The target was a MoaD/ThiS family protein from Tissierellia.

Target sequence: MIKTKVRFASYLQEITGAWEEAWQISDGSNIYELIDKLIACYGKKLEDAIYGEDGEQRPGLRILLNGRDIRFLDDEKLVLSNGDIVLILPVLAGG

Starting minibinder: MEFKSIEEVKKYLEEFEKYAGENVEIDEESFFALAKYILELGDSGNFEELRELEEFLKEAVKKDPKNREEFEILANVAEDYLKAQ

In silico complex, binder last:
Amino acid sequence: MIKTKVRFASYLQEITGAWEEAWQISDGSNIYELIDKLIACYGKKLEDAIYGEDGEQRPGLRILLNGRDIRFLDDEKLVLSNGDIVLILPVLAGG
Amino acid sequence: MEFKSIEEVKKYLEEFEKYAGENVEIDEESFFALAKYILELGDSGNFEELRELEEFLKEAVKKDPKNREEFEILANVAEDYLKAQ
């Protein structure tokens, strides 16, 4: 088992009840498997906050693994390590 | 909380430097405000300011061991954009 921390931006905290949570997950798990566990725990509200109707991550939502945007990481870099910190936060593109 | 300029960010980070060695930790609201500001700089193409901010964050890592992990993450956010140019 590896231990990770997940940090939630303010409005996501209304769903999770906390700004940071520790999560244990099997060795070799990637960040999408962690997100699946989060959705299983918090339900449709979290799923809708992350994914649009097309099943794709919403453009205005960022998921960062140790500060790296997961949309641009190679598959091998999506695999979680002990002590990883995941940020889930909204950002409006362009301004 | 929202940062609107690099000068506001520098002033904020200088407060941690001023109190180095005390039990002062970055709070959740400030952490996310910094992350958002960095992402906005990168998305808008403000790479000169982003580079300056990355350097400032790396110095904060060295000077503030209590917030090292947080400042390293923030520096990584900036580095991601800078590597792409």

All the structures and binding outcomes here were computed, and none came from an experiment.

The first mutant combined p.Lys36Glu in the binder's helix 2 with p.Ile73Lys and p.Val77Leu in helix 4. Lys36 had grazed target Leu89, Ile73 had rested on target Asn66 and Ile85, and Val77 had sat against target Gly67. Given these swaps, the mutant was expected to bind far more weakly than the parent, meaning the best design so far. It could not be placed reliably on the target. A charge beside nonpolar target Ile85, or extra bulk against the backbone at target Gly67, may have been responsible.

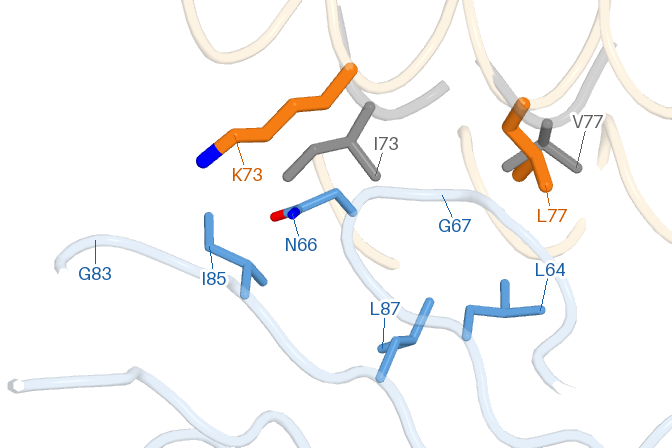
Binder swaps p.Ile73Lys and p.Val77Leu, with old side chains in gray, new ones in orange, and target residues including Asn66, Gly67 and Ile85 in blue. The close-ups each come from a single predicted structure, whose polar contacts are dashed; only those that persist from model to model count as bonds in the text.

Next came p.Phe32Tyr with p.Asn76Gln. Phe32, in helix 2, had nestled among target Arg7, Phe8, Ala9, Trp19 and Leu89. Asn76, in helix 4, had hydrogen-bonded to target Arg68 and the backbone of target Asn66. This mutant was predicted to bind far worse, and no convincing complex emerged. The added hydroxyl may have suited a snug, mostly nonpolar site poorly, or the longer amide may have overshot its partners.

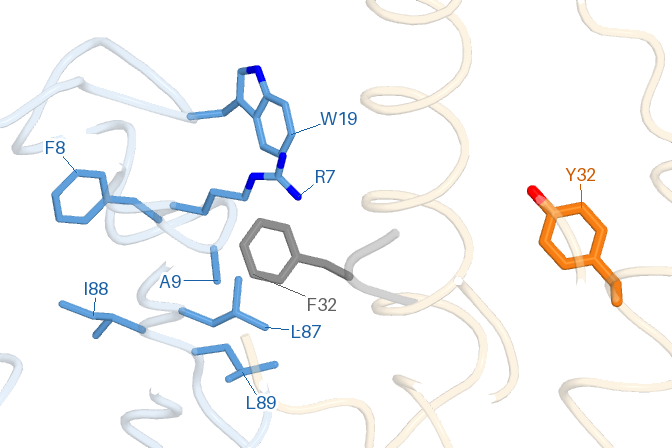
The p.Phe32Tyr swap laid onto the parent's pose, among target Arg7, Phe8, Ala9, Trp19 and Leu89.

The pair p.Ile73Trp and p.Val77Gly replaced the isoleucine on target Asn66 and Ile85 and the valine on target Gly67. The computed binding call was essentially no change, so the parent stayed. Trp73 spread across target Leu64, Asn66, Gly67, Ile85 and Leu87 and hydrogen-bonded to the Ile85 backbone, while Gly77 hardly reached target Gly67. Helix 2 traded contacts, losing its packing against target Leu89. Those gains and losses plausibly cancelled.

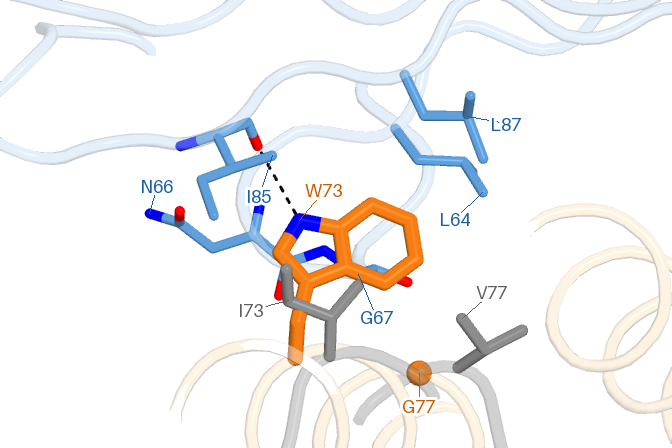
The p.Ile73Trp and p.Val77Gly swaps beside target Leu64, Asn66, Gly67, Ile85 and Leu87.

Another mutant carried p.Lys36His, p.Glu69Gln and p.Asp80Ser. Lys36 had brushed target Leu89. In helix 4, Glu69 had leaned on target Ile85, and Asp80 had made a salt bridge to target Arg68 and a hydrogen bond to the backbone of target Asp69. For this mutant, the modelled interface bound far worse, with no dependable pose. Serine lacks aspartate's charge and reach, which made that swap a reasonable suspect, though it was never tried alone.

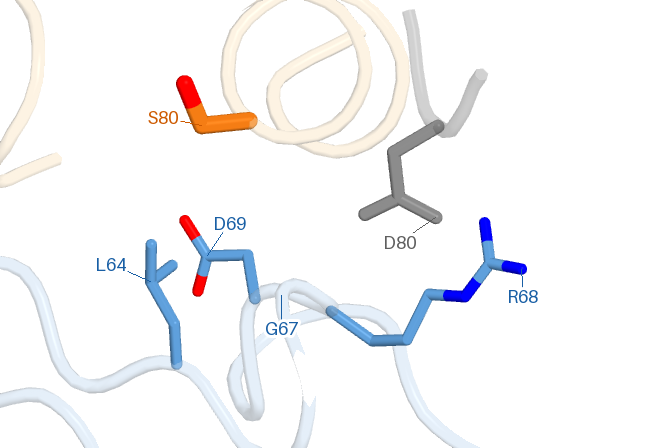
The p.Asp80Ser swap overlaid on the parent's pose, near target Gly67, Arg68 and Asp69.

Then p.Leu39Tyr, p.Glu40Lys and p.Glu79Ala went in together. In helix 2, Leu39 had lain against target Leu89 and Val91, with Glu40 just reaching that valine. In helix 4, Glu79 had paired with target Arg68. The prediction flagged this set as probably much looser than the parent. Its position on the target was uncertain, but tyrosine may have crowded a patch that fitted leucine, with the missing salt bridge adding to the cost.

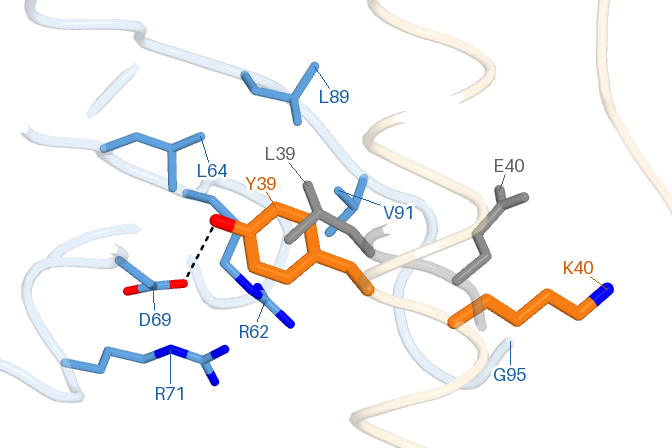
The p.Leu39Tyr and p.Glu40Lys swaps with target Arg62, Leu64, Leu89 and Val91.

The swaps p.Glu79Gln and p.Lys83Tyr removed opposite charges from helix 4. Glu79 had formed a salt bridge with target Arg68, while Lys83 had held a positive charge near that same arginine. Given both swaps, the mutant was expected to roughly equal the parent in binding, and it was not kept. Neither new residue held a lasting contact. Binder Asn76 lost a hydrogen bond to target Arg68, and binder Leu39 picked up target Leu64. Removing an attraction and a repulsion together may have balanced out.

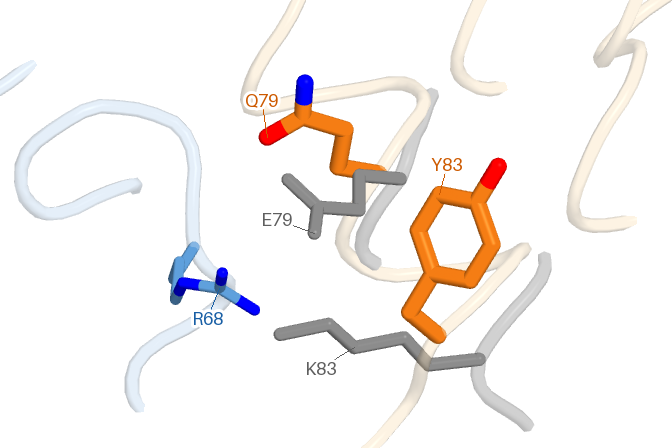
The p.Glu79Gln and p.Lys83Tyr swaps around target Arg68.

In the next mutant, p.Phe31Leu and p.Phe32Lys accompanied p.Lys83Arg. Phe31 had covered target Leu87, Phe32 had filled the site around target Phe8 and Ala9, and Lys83 had been close to target Arg68. By prediction, it bound much worse and had no trustworthy placement. Lysine at binder position 32 would trade an aromatic ring for a positive charge beside target Arg7, a likely penalty, although the other swaps could have contributed.

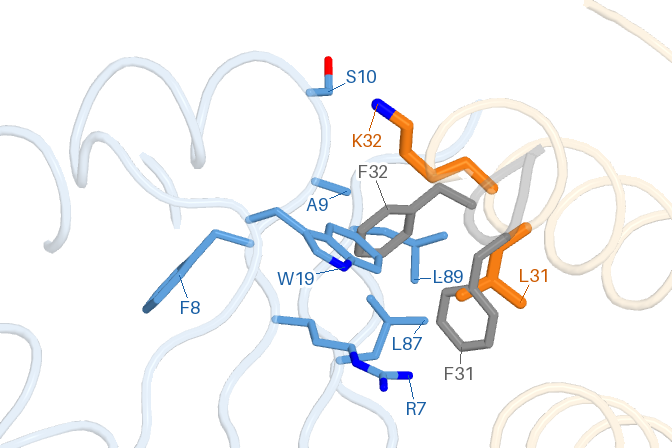
The p.Phe32Lys and p.Phe31Leu swaps with target Arg7, Phe8, Ala9, Trp19 and Leu87.

A further set was p.Phe32Leu, p.Leu39Ile and p.Lys83Gly. Phe32 and Leu39 had shared target Leu89, among other partners, and Lys83 had neighbored target Arg68. The computed binding call was a large loss, with no clear bound arrangement. Both helix 2 swaps were still hydrophobic, which suggested that shape mattered as well as greasiness. Glycine could also have frayed the end of helix 4.

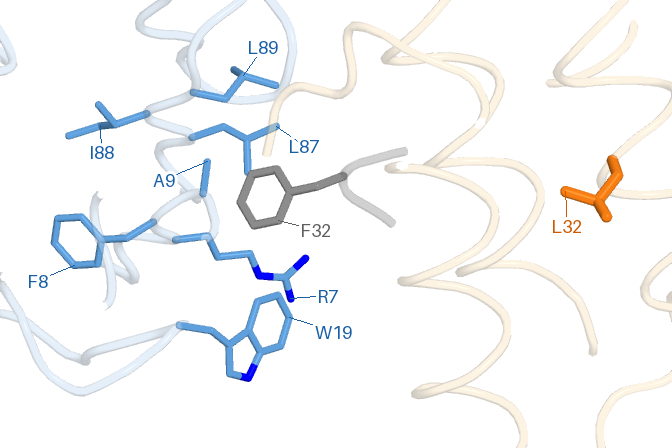
The p.Phe32Leu swap placed on the parent's pose, with target Arg7, Phe8, Ala9, Trp19 and Leu89.

Next were p.Gly21Pro, p.Asn76Gln and p.Val77Leu. Gly21 lay in a loop with no regular target contact, Asn76 had gripped the target's Asn66 to Arg68 loop, and Val77 had touched target Gly67. For this mutant, the interface was predicted to bind far worse, and the pose was unresolved. Both helix 4 swaps had appeared in earlier losses, hinting that the target loop left little room for longer side chains. The proline might separately have strained the binder.

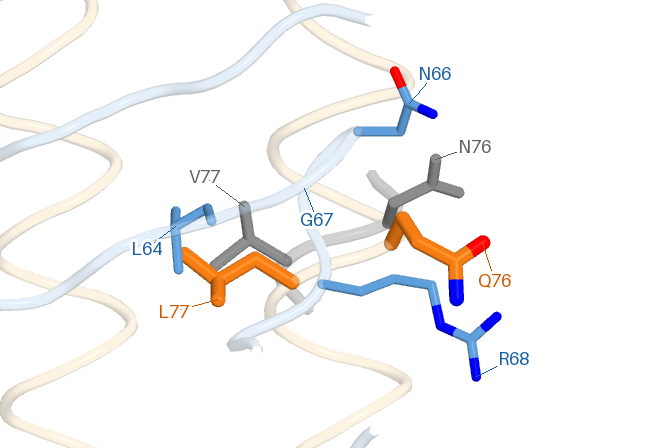
The p.Asn76Gln and p.Val77Leu swaps facing target Leu64, Asn66, Gly67 and Arg68.

Aromatic rings arrived with p.Ala35Trp, p.Ile73Tyr and p.Val77Tyr. Ala35, in helix 2, had skimmed target Leu89, while Ile73 and Val77 had covered target Asn66, Ile85 and Gly67 between them. The mutant was flagged in prediction as far looser, with no reliable pose. A big ring at binder position 73 had been tolerated alongside Gly77, so the combined bulk seemed a likelier problem than that ring alone.

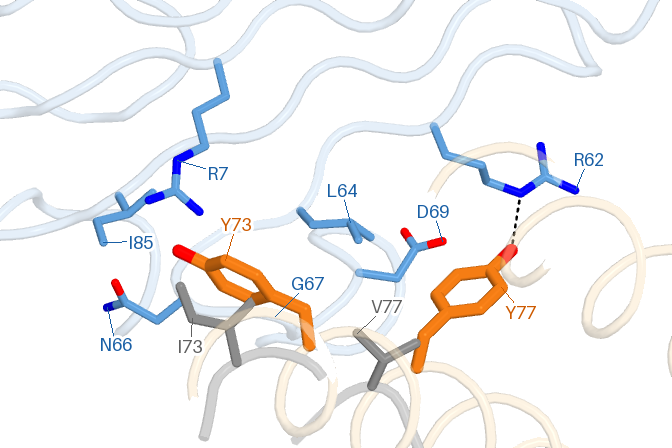
The p.Ile73Tyr and p.Val77Tyr swaps near target Leu64, Asn66, Gly67 and Ile85.

The following mutant had p.Glu28Arg, p.Phe32Tyr and p.Lys83Arg. Glu28 and Phe32, a turn apart on helix 2, had both touched target Trp19, and Lys83 had sat near target Arg68. Given this trio, binding was expected to fall far short of the parent's. There was no credible complex to inspect. Tyr32 was again a suspect, though reversing the charge at binder position 28 could also have hurt.

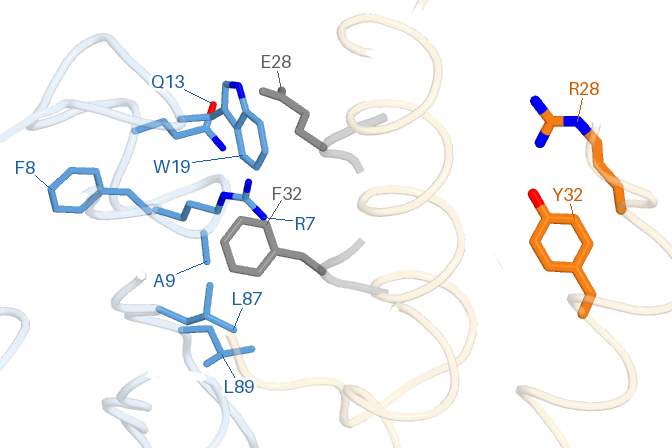
The p.Phe32Tyr and p.Glu28Arg swaps superimposed on the parent's pose, with target Arg7, Ala9, Gln13 and Trp19.

Then p.Lys36Glu was combined with p.Asn46Arg and p.Val77Ala. Lys36 had only glanced off target Leu89, the loop residue Asn46 had held no stable contact, and Val77 had pressed on target Gly67. This mutant was predicted to bind better and became the parent. Ala77 made a backbone-to-backbone hydrogen bond with target Gly67, Glu36 lightly touched target Ala9, Leu89 and Pro90, and Arg46 found no partner. Binder Leu39 gained packing on target Arg62 and binder Ile73 on target Leu87, although binder Tyr81 lost its hydrogen bond to target Arg62. The smaller alanine may have let helix 4 settle closer, but its share of the gain was not isolated.

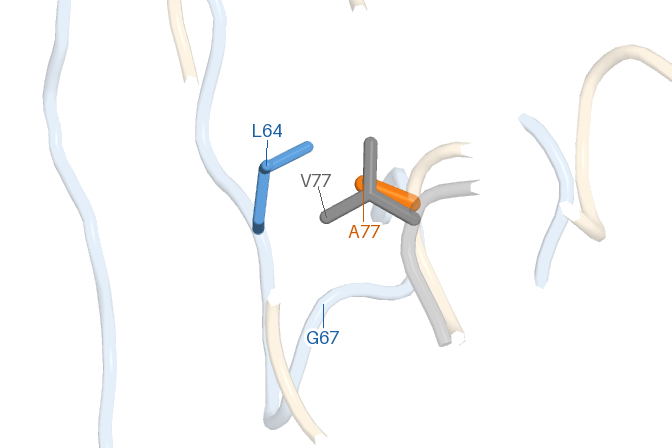
The p.Val77Ala swap next to target Leu64 and Gly67.

On that parent came p.Phe32Ala, p.Asp43Trp and p.Ala77Gly. Phe32 had occupied the site by target Ala9. Asp43, in helix 2, had formed a salt bridge with target Arg62 and touched target Val91, and Ala77 had bonded to target Gly67. The predicted binding call was a heavy loss. Ala32 scarcely met target Ala9 and Leu89, while Trp43 and Gly77 only grazed target Arg62 and Gly67, respectively. Binder Leu39 and Ile73 also lost packing, so the damage probably spread across both helices.

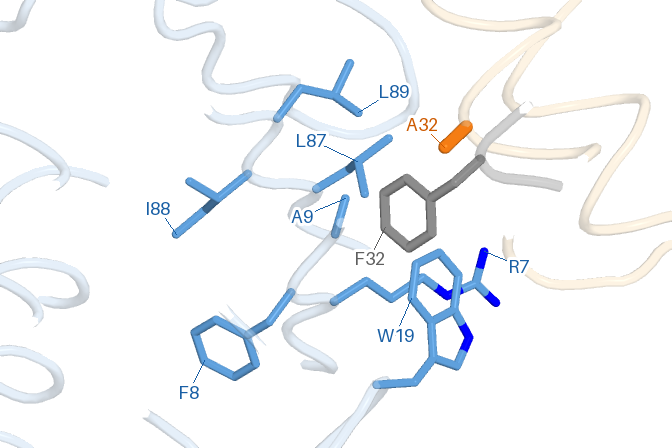
The p.Phe32Ala swap amid target Arg7, Phe8, Ala9, Trp19 and Leu89.

The next pair was p.Glu40Arg and p.Tyr81Gln. In the parent, Glu40 had no persistent contact, and Tyr81, in helix 4, just brushed target Arg62. For this mutant, the modelled interface bound better, and both swaps were carried forward. Arg40 skimmed target Val91 and Leu92, and Gln81 stayed marginal at target Arg62. Binder Glu36 gained a hydrogen bond to the backbone of target Leu92, and binder Leu39 reached target Leu64. Helix 4 gave up some contact with target Asn66 and Gly67, with binder Ala77 trading its hydrogen bond for packing. The benefit may have come indirectly, through better seating of helix 2.

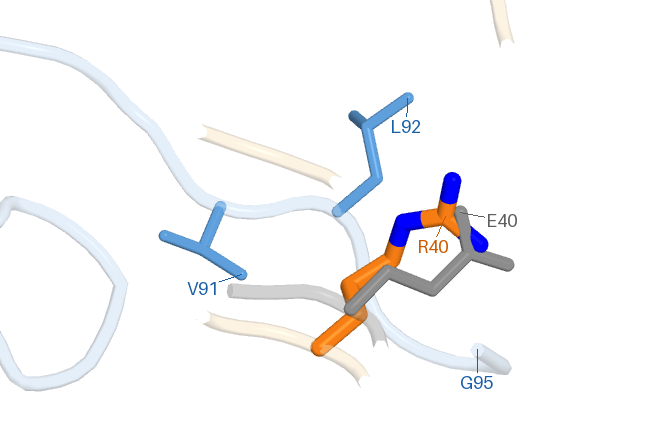
The p.Glu40Arg swap alongside target Val91, Leu92 and Gly95.

Then p.Glu2Ser, p.Glu25Lys and p.Glu29Arg replaced two loop glutamates and one in helix 2, none of which had steadily touched the target. The prediction flagged the mutant as probably tighter, and it became the parent. The new residues made no lasting contacts either, so contacts did not explain the gain. One possibility was that a less negative binder better suited a target whose sequence was acidic overall.

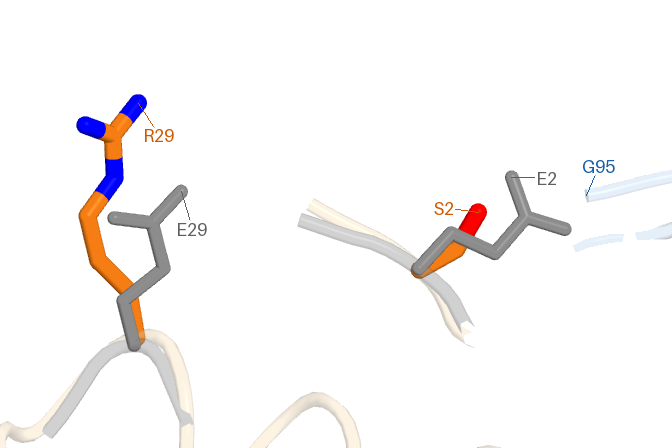
The p.Glu2Ser and p.Glu29Arg swaps, shown with target Gly95.

Another mutant brought p.Arg40Tyr, p.Glu69Phe and p.Ala77Gly. Arg40 had lightly met target Val91, Leu92 and Gly95. Glu69 by now had a salt bridge to target Arg7 as well as packing on target Ile85, and Ala77 had rested on target Gly67. Given these swaps, the mutant was expected to bind far less well than the parent. Phe69 kept the packing but could not form the salt bridge, and Tyr40 and Gly77 made only faint contact. Binder Glu36 also lost its hold on target Val91 and Leu92. The missing polar links plausibly outweighed anything the rings offered.

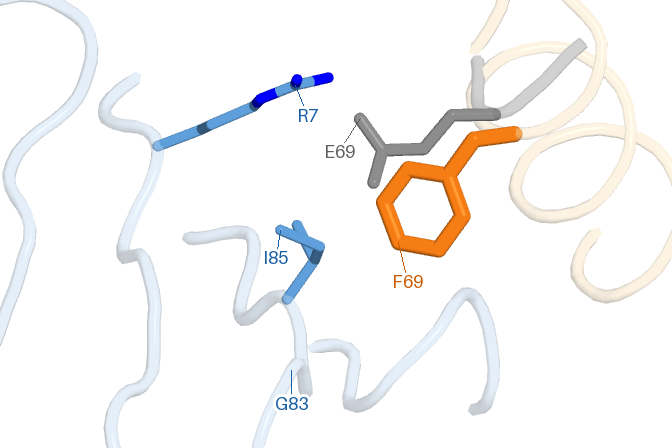
The p.Glu69Phe swap by target Arg7, Gly83 and Ile85.

The swaps p.Glu70Leu and p.Glu79Asp altered helix 4 glutamates that had formed salt bridges with target Arg7 and Arg68, respectively. The mutant was predicted to bind worse, and the parent stayed. Asp79 kept its salt bridge and packed against target Arg68, whereas Leu70 hardly touched target Arg7. Binder Glu28 also lost a hydrogen bond to target Gln13. Losing the charge pair at binder position 70 seemed the likelier cause, though the swaps were not separated.

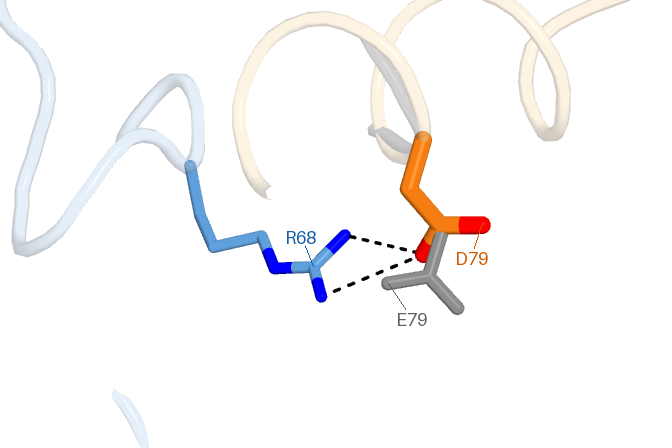
The p.Glu79Asp swap beside target Arg68.

The best design overall carried p.Glu2Ser, p.Glu25Lys, p.Glu29Arg, p.Lys36Glu, p.Glu40Arg, p.Asn46Arg, p.Val77Ala and p.Tyr81Gln. It was predicted to bind far better than the start, with a confidently modelled interface.

Final sequence: MSFKSIEEVKKYLEEFEKYAGENVKIDERSFFALAEYILRLGDSGRFEELRELEEFLKEAVKKDPKNREEFEILANAAEDQLKAQ

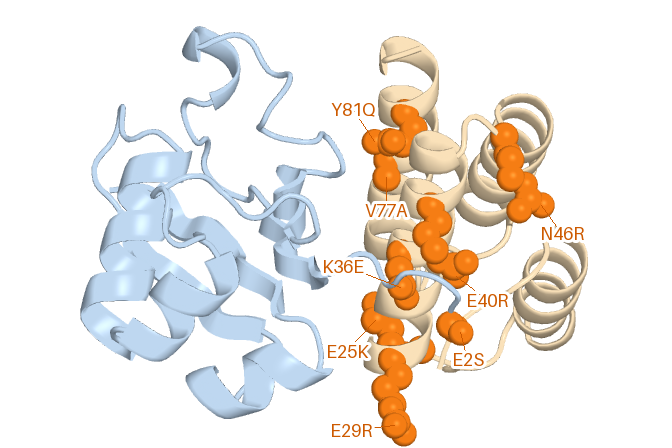
The whole final complex, with the target in pale blue, the binder in pale orange, and side chains that differ from the start as orange spheres.

The predictions favored a binder that laid Phe31, Phe32, Leu39 and Ile73 across the target's strands, around Phe8, Leu64, Ile85, Leu87 and Leu89. Against the target's Asn66 to Arg68 loop, they favored a hydrogen-bonding asparagine at binder position 76 and a small alanine at 77. Around that center, binder acids met target arginines: Asp43 with Arg62, Glu69 and Glu70 with Arg7, and Glu79 and Asp80 with Arg68, although Glu79 was dispensable when binder Lys83 went too. Binder Glu36 held the backbone of target Leu92, and less negative charge was preferred away from the interface.

Since every mutant carried several swaps, the things to avoid were inferences. Every mutant that replaced binder Phe32, even with tyrosine or leucine, was predicted to bind far worse, as was every one that replaced Leu39, lengthened Asn76 or put something larger than valine at position 77. The predictions also disfavored sets that stripped the acid from binder position 43, 69, 70 or 80.